Q: A binder at this site meets oily leucines, acidic side chains and arginines crowded together, mostly on helices. It has to cover grease while answering charges of both signs. The target is a DNA-binding MarR family transcriptional regulator from Actinomycetes, and the binder is an antibody Fv, with each chain numbered sequentially.

Target sequence: MTSSHRRGPRTADVSSAVESAAEVLTALWDRTQQTSRTRVSPSQMQALAIVERHGQINLNGLAAELDAIPSSASRLCDRLQAAGLLTRAASVHNRREVMLALTRDGRALLAEIGRNRHQALARILADMSPDGREALLTGLSEFNDAVRSAGADEPWEQHA

Starting VH and VL: VH: QVQLQQSGPGLVKPSQTLSLTCTVAGGSISSGIQWWSWIRQPAGKGLEWIGRIFSRRSTKYNPSLKSRVTISVDTSKNQFSLRLSSVTAEDTAVYYCARLLFDPRYWSFAMGVWGKGTTVTVSS VL: AIRMTQSPSSLSASVGDRVTITCQASQDIRIYLNWYQQKPGKAPKLLIYVANRLHTGVPSRFSGSGFGTDFTFTISSLQPEDIATYYCQQDFKPPWTFGQGTKLEIK

Here is the predicted structure of the unmutated complex.
Amino acid sequence: MTSSHRRGPRTADVSSAVESAAEVLTALWDRTQQTSRTRVSPSQMQALAIVERHGQINLNGLAAELDAIPSSASRLCDRLQAAGLLTRAASVHNRREVMLALTRDGRALLAEIGRNRHQALARILADMSPDGREALLTGLSEFNDAVRSAGADEPWEQHA
Amino acid sequence: QVQLQQSGPGLVKPSQTLSLTCTVAGGSISSGIQWWSWIRQPAGKGLEWIGRIFSRRSTKYNPSLKSRVTISVDTSKNQFSLRLSSVTAEDTAVYYCARLLFDPRYWSFAMGVWGKGTTVTVSS
Amino acid sequence: AIRMTQSPSSLSASVGDRVTITCQASQDIRIYLNWYQQKPGKAPKLLIYVANRLHTGVPSRFSGSGFGTDFTFTISSLQPEDIATYYCQQDFKPPWTFGQGTKLEIK
């Protein structure tokens, strides 16, 4: 067991484990979405969530958050508007700027899906130890820092 | 209402280690999962982030100070601390502690609660 | 490190004026931009986080906007108690960095 430390933290093994765990979360996500009264695609859900977080956001801002080209974001917004979940409104800061916002139905759909997802996730988290939940959040924090550092020409930080 | 109470020496000699503490009042530092930070401001100048600590052990430091700085948590004293080694006159500043406003919806870390600051002078 | 540049460095305005301060990031920080107010001799105070959310207890005359690299802070109607230095700060990527500050004075 004296050399298992080096094998345990290898990036390739960790990548495989993370991918497997992400597939479990995706399946849970999909199952909770099937209980909603209105079916929306994953990209539609993402767009609605982004707009809800901002309150209002213009098309370029939404495209950037989605990591999508503006034409793709525009088509997505057209479908959501046709479904009655999204609307366009004038900006309170700049009357010439058109902002995207959720309708009452859009907010209600997000709230329903959000409740179902949080409930399902809460059951899983409740079966974890307190130390397990803390370790998960610590790992997610470090992961998020690494994601935000990707594509930058900065020196690597030492492990904390 | 959480409040942050700072303590530590106001005068430090060059080459010594600066040690500052921040005591959490109106709440427990061991309650939940908390994010803490140190910031400094030389007289008449802007703010410089020193580092942060999450959950007693996950740290990030400003690279400009990395080899000299340590941030730690002492749950028994309800405190978190800054150690800055090998100080020079360039380390003369007001030092602030802060509790971060972690918002999981955005994954953001604004500095929501600030201590009143400790003026530290590095001089012989 | 992400450099934050504020404009202007100082300004003077009258009570009731609309005041605008800008902040530019050297790279895309999406929405992760905060605004602080610092009165002389006091610690900074958080006003706005994630570009446009008012912190609890902050008067509604303060607002923020922006995305990516260009951000704006606005006081809709300047009050005498708003004399301070204002700082933007990014929390997108460590090291977290502040703008150089904007000193606001009342005529």

How does the starting design handle that mixture?

A: Everything here, structures and verdicts alike, is computed; none of it is measured. In the model, VH Ile33, Phe54 and Trp107 cover the target's Leu137, while VH Arg52 and Arg56 form salt bridges with the target's Asp145 and Glu134. On the other side, VL Tyr32, Asp91 and Phe92 gather around the target's Arg148.

Q: Take VL Pro94Leu first. Pro94 is in CDR-L3 and only grazes the target's Asp145. What does leucine do?

A: This variant scores above the starting design, so Leu94 is carried forward. Leu94 rests more fully against Asp145, and VH Arg52 gains a hydrogen bond to the target's Ser141. A likely reason is that the larger side chain fills more of the space there.

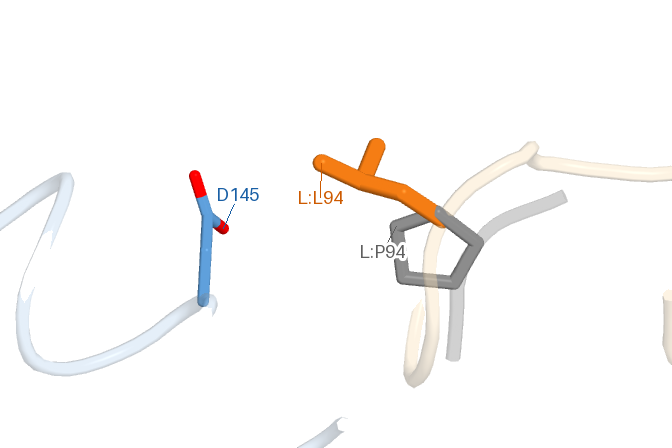
VL Pro94Leu beside the target's Asp145, with the old side chain in gray, the new one in orange and the target in blue. Throughout, dashed lines are the polar contacts of just the one model drawn; the text follows the consensus of the predictions, so the two can differ.

Q: Next is VH Ser55Tyr, in CDR-H2. Ser55 hydrogen-bonds to the target's Glu134. Does a large aromatic residue serve better?

A: The variant scores level with the best design so far, which stays as it is. Tyr55 lies against Glu134 but the hydrogen bond is gone. Perhaps the added surface roughly repays the lost polar contact.

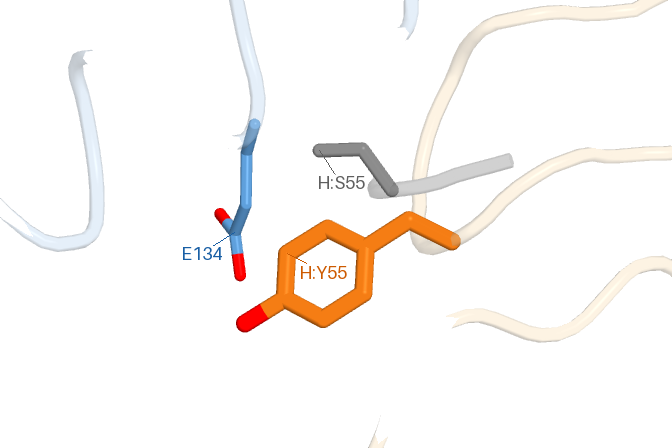
VH Ser55Tyr and the target's Glu134.

Q: What about VL Tyr32Arg? Tyr32 sits in CDR-L1, with its ring against the target's Arg148.

A: It scores far below the best design so far and is dropped. Arg32 places a second positive charge near Arg148, and the backbone hydrogen bond from VL Asp91 to Arg148 disappears. Repulsion between like charges, together with the loss of the ring, probably accounts for much of the drop, even though VL Phe67 picks up contact with the target's His54.

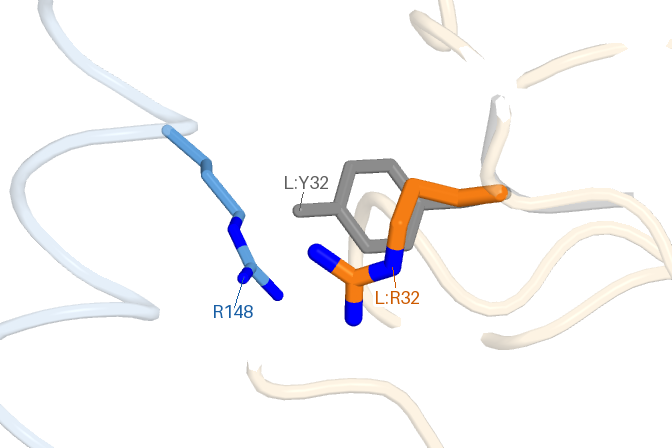
VL Tyr32Arg and the target's Arg148.

Q: VH Asp103Asn removes a negative charge from CDR-H3, at a residue with no steady contact to the target. Does that register?

A: Not in the score, which is about equal to that of the best design so far, so Asp103 stays. Asn103 makes no steady contact either. Nearby, VH Arg105 forms a salt bridge with the target's Glu52, yet this brings no visible benefit.

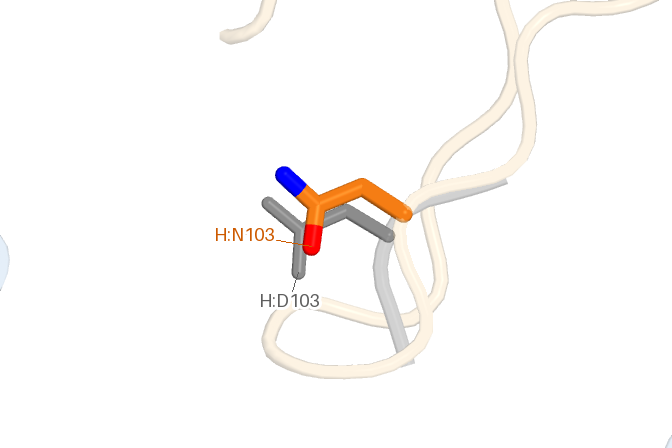
VH Asp103Asn, with no target residue close enough to be drawn.

Q: VH Lys60Tyr is also in CDR-H2. Lys60 just reaches the target's Asp145. Is an aromatic ring a fair exchange for the charge?

A: By the score it is neither superior nor inferior, and Lys60 is kept. Tyr60 finds no steady partner, the modelled pose shifts, and VH Arg52 loses its hydrogen bond to Ser141. The original lysine contact was faint, so there may have been little to lose.

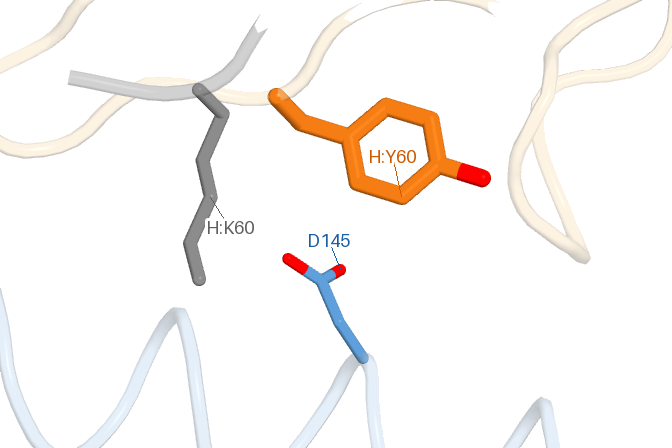
VH Lys60Tyr and the target's Asp145.

Q: VH Arg52Trp looks more drastic. This CDR-H2 arginine has a salt bridge with the target's Asp145 and a hydrogen bond to Ser141.

A: Even so, the variant matches the best design so far, without displacing it. Trp52 makes only light contact with Ser141, and both polar links vanish. One possible reading is that the salt bridge contributes little overall, since charged groups must give up water to pair.

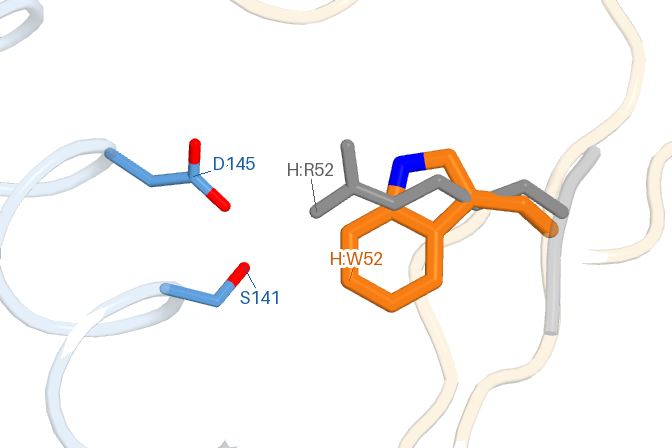
VH Arg52Trp with the target's Ser141 and Asp145.

Q: Back to CDR-L1, with VL Tyr32Gln. Here the ring on the target's Arg148 gives way to a neutral, polar side chain.

A: This variant underperforms the best design so far in silico, though by less than the arginine version does, and Tyr32 remains. Gln32 hydrogen-bonds to Arg148, and VH Tyr106, VH Trp107 and VL Phe67 all gain contacts. Since those gains don't rescue the score, the flat aromatic surface of tyrosine seems to be what is missed.

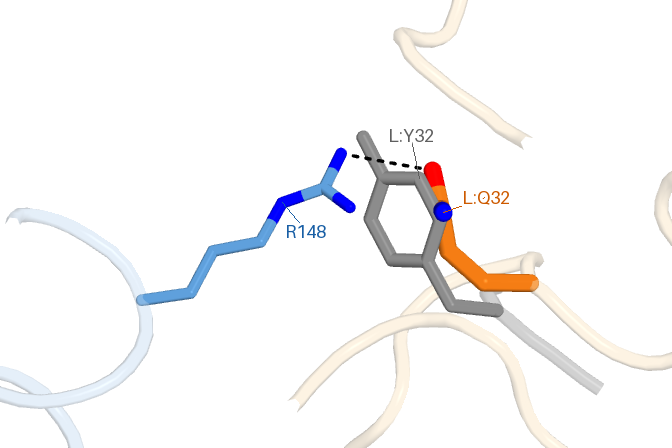
VL Tyr32Gln and the target's Arg148.

Q: One residue along, VL Ile31 lies against the target's Arg53. Does the mutation Ile31Glu, which offers that arginine an opposite charge, change the result?

A: The score barely moves, and Ile31 stays. Glu31 does form a salt bridge with the target's Arg53, and VL Tyr32 adds a hydrogen bond to it. However, VL Arg30 now sits near the same arginine, and that like-charge contact may offset some of the gain.

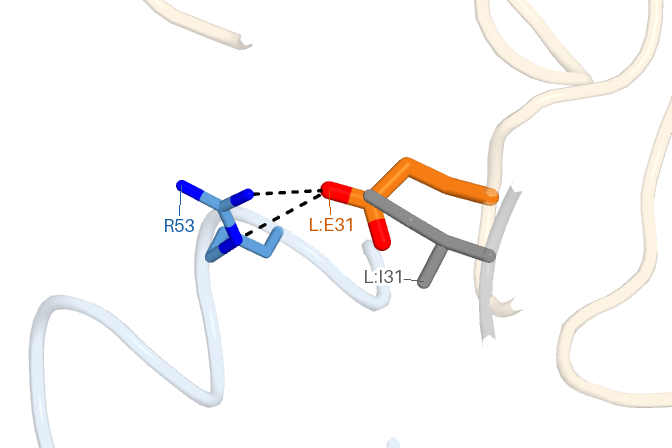
VL Ile31Glu and the target's Arg53.

Q: VL Arg30Lys keeps the positive charge in CDR-L1 but changes its shape. Arg30 has no steady contact with the target in the best design so far.

A: The variant is superior by the score, so Lys30 joins Leu94 in the best design so far. Lys30 has no steady contact either, and the modelled interface offers no explanation for the gain.

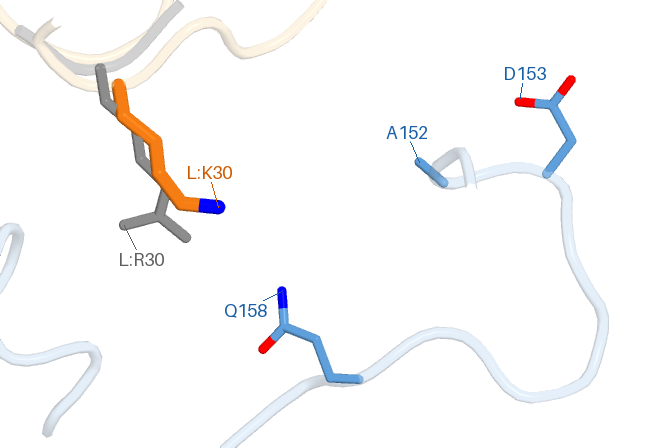
VL Arg30Lys, with the target's Ala152, Asp153 and Gln158 drawn.

Q: Now four mutations arrive together: VH Lys60Arg in CDR-H2, VH Arg105Lys and Phe109Leu in CDR-H3, and VL Lys30Arg, which restores the starting residue. Of the four original residues, only Lys60 comes near the target, lightly touching Glu142 and Asp145. How does the set fare?

A: It outperforms the best design so far in silico, and all four are carried forward. Arg60 forms a salt bridge with Asp145, and Lys105 lightly touches the target's Glu52. Leu109 and VL Arg30 have no steady contact, while VL Arg53 moves close to the target's own Arg53, a like-charge pairing. The new salt bridge is the obvious candidate, but this variant can't show which mutation matters.

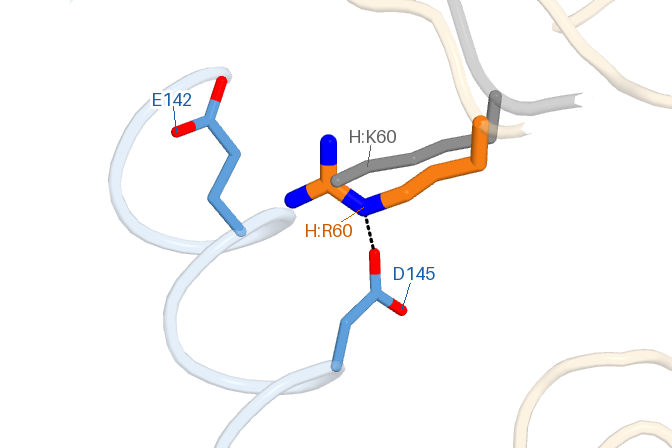
VH Lys60Arg with the target's Glu142 and Asp145.

Q: VH Arg60Tyr tests that candidate directly, by removing the arginine that pairs with Asp145.

A: The score stays about the same, and Arg60 is retained. Tyr60 has no steady contact, so the salt bridge is lost at no visible cost. That makes it doubtful that the salt bridge alone explains the previous gain.

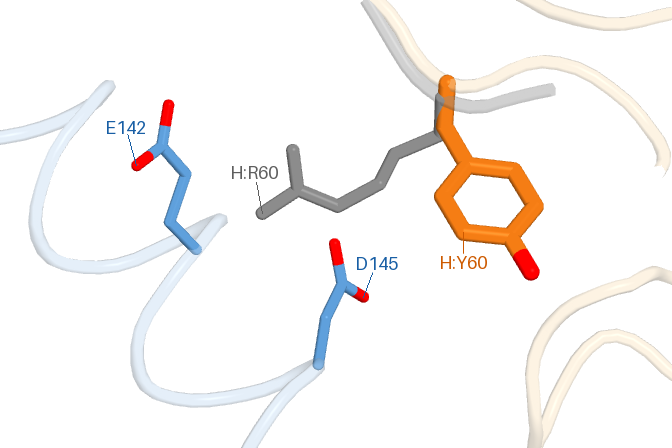
VH Arg60Tyr with the target's Glu142 and Asp145.

Q: Another set of four: VH Ile33Leu in CDR-H1, VH Arg60Lys, VH Trp107Phe in CDR-H3 and VL Ile31Gln. Ile33 covers Leu137, Arg60 pairs with Asp145, and VL Ile31 lies on the target's Arg53. Trp107 covers Leu137, Leu140, Ser141 and Asn144, and its backbone hydrogen-bonds to Arg148.

A: Together they score below the best design so far, and none is kept. Leu33 reaches Glu134 as well as Leu137, and Phe107 touches the same residues as tryptophan did. Lys60 and Gln31 hold their partners only weakly, and VL Val50 loses a backbone hydrogen bond to the target's Arg53. The smaller ring at 107 may cover less of the leucine patch, but the blame can't be assigned to one mutation.

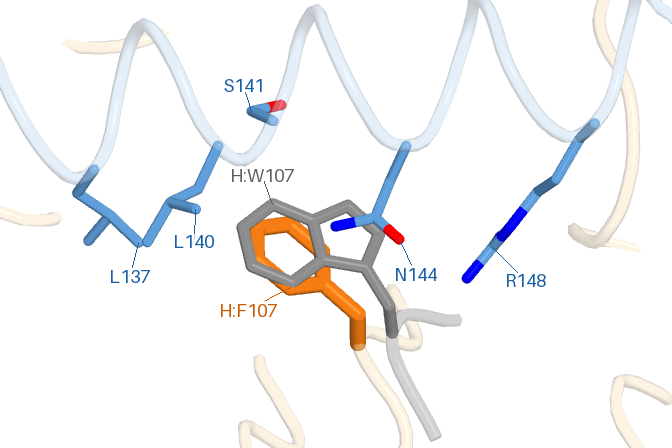
VH Trp107Phe with the target's Leu137, Leu140, Ser141, Asn144 and Arg148.

Q: VL Asp91Leu swaps an acid for a greasy side chain in CDR-L3. Asp91 meets the target's Arg148 through its backbone, so does the side chain matter?

A: Apparently it does: the variant is far inferior by the score, and Asp91 stays. Leu91 keeps the backbone hydrogen bond, but VL Tyr32 loses its hydrogen bond to Arg148 and VH Arg60 loses its salt bridge. Removing a negative charge from the neighborhood of Arg148 may be part of the cause, though the contacts don't settle it.

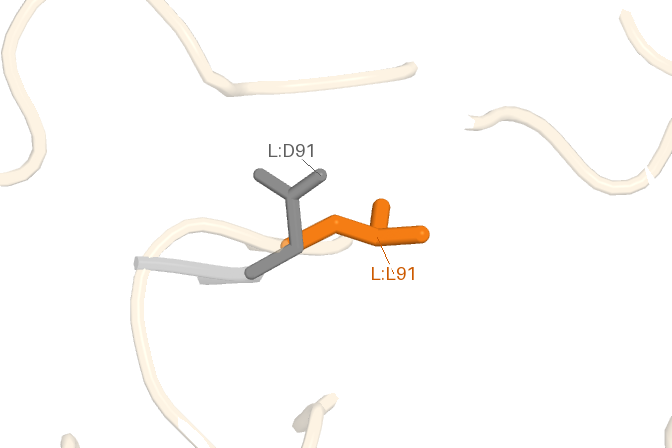
VL Asp91Leu, with no target residue close enough to be drawn.

Q: And VH Arg57Thr? This CDR-H2 arginine just brushes the target's Glu134.

A: No real change in the score, so Arg57 remains. Thr57 has no steady contact, while VH Trp35 gains one with Leu137. A contact that slight probably had little to give.

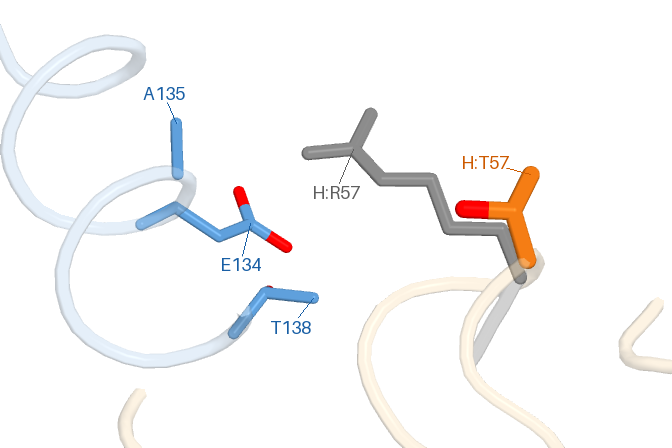
VH Arg57Thr with the target's Glu134, Ala135 and Thr138.

Q: Which design comes out on top, then?

A: The variant that brings in VH Arg60, Lys105 and Leu109 and restores VL Arg30, on top of VL Leu94. It is predicted to be far superior to the starting design.

Final VH and VL: VH: QVQLQQSGPGLVKPSQTLSLTCTVAGGSISSGIQWWSWIRQPAGKGLEWIGRIFSRRSTRYNPSLKSRVTISVDTSKNQFSLRLSSVTAEDTAVYYCARLLFDPKYWSLAMGVWGKGTTVTVSS VL: AIRMTQSPSSLSASVGDRVTITCQASQDIRIYLNWYQQKPGKAPKLLIYVANRLHTGVPSRFSGSGFGTDFTFTISSLQPEDIATYYCQQDFKLPWTFGQGTKLEIK

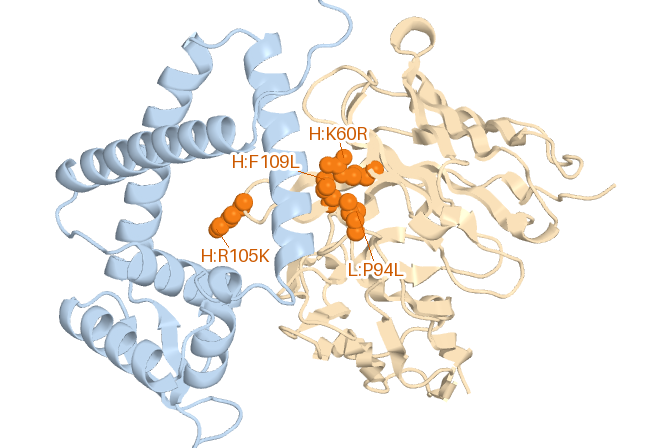
The whole final complex, with the target in pale blue, the binder in pale orange and the side chains that differ from the start as orange spheres.

Q: So what does this target want from a binder?

A: The predictions favor an aromatic residue at VL 32, against the target's Arg148. Tyrosine outscores both glutamine and arginine there, and a positive charge is the thing to avoid. They also favor keeping the acid at VL 91, where leucine is costly even with the backbone contact intact. At VL 94, leucine is preferred to proline beside Asp145.

The leucine patch around Leu137 is covered by VH Ile33, Phe54 and Trp107. Keeping large nonpolar side chains there is sensible, but the evidence is indirect, because 33 and 107 change only as part of a set and 54 never changes.

Elsewhere the site is forgiving. Single mutations at VH 52, 55, 57, 60 and 103, and at VL 31, leave the score about level, even when a salt bridge appears or vanishes. An added charge pair is therefore no guarantee of a better predicted binder. VL 30 stays open: lysine scores above arginine on its own, yet arginine returns within the winning set. The parts played by VH Lys105 and Leu109 are likewise unresolved.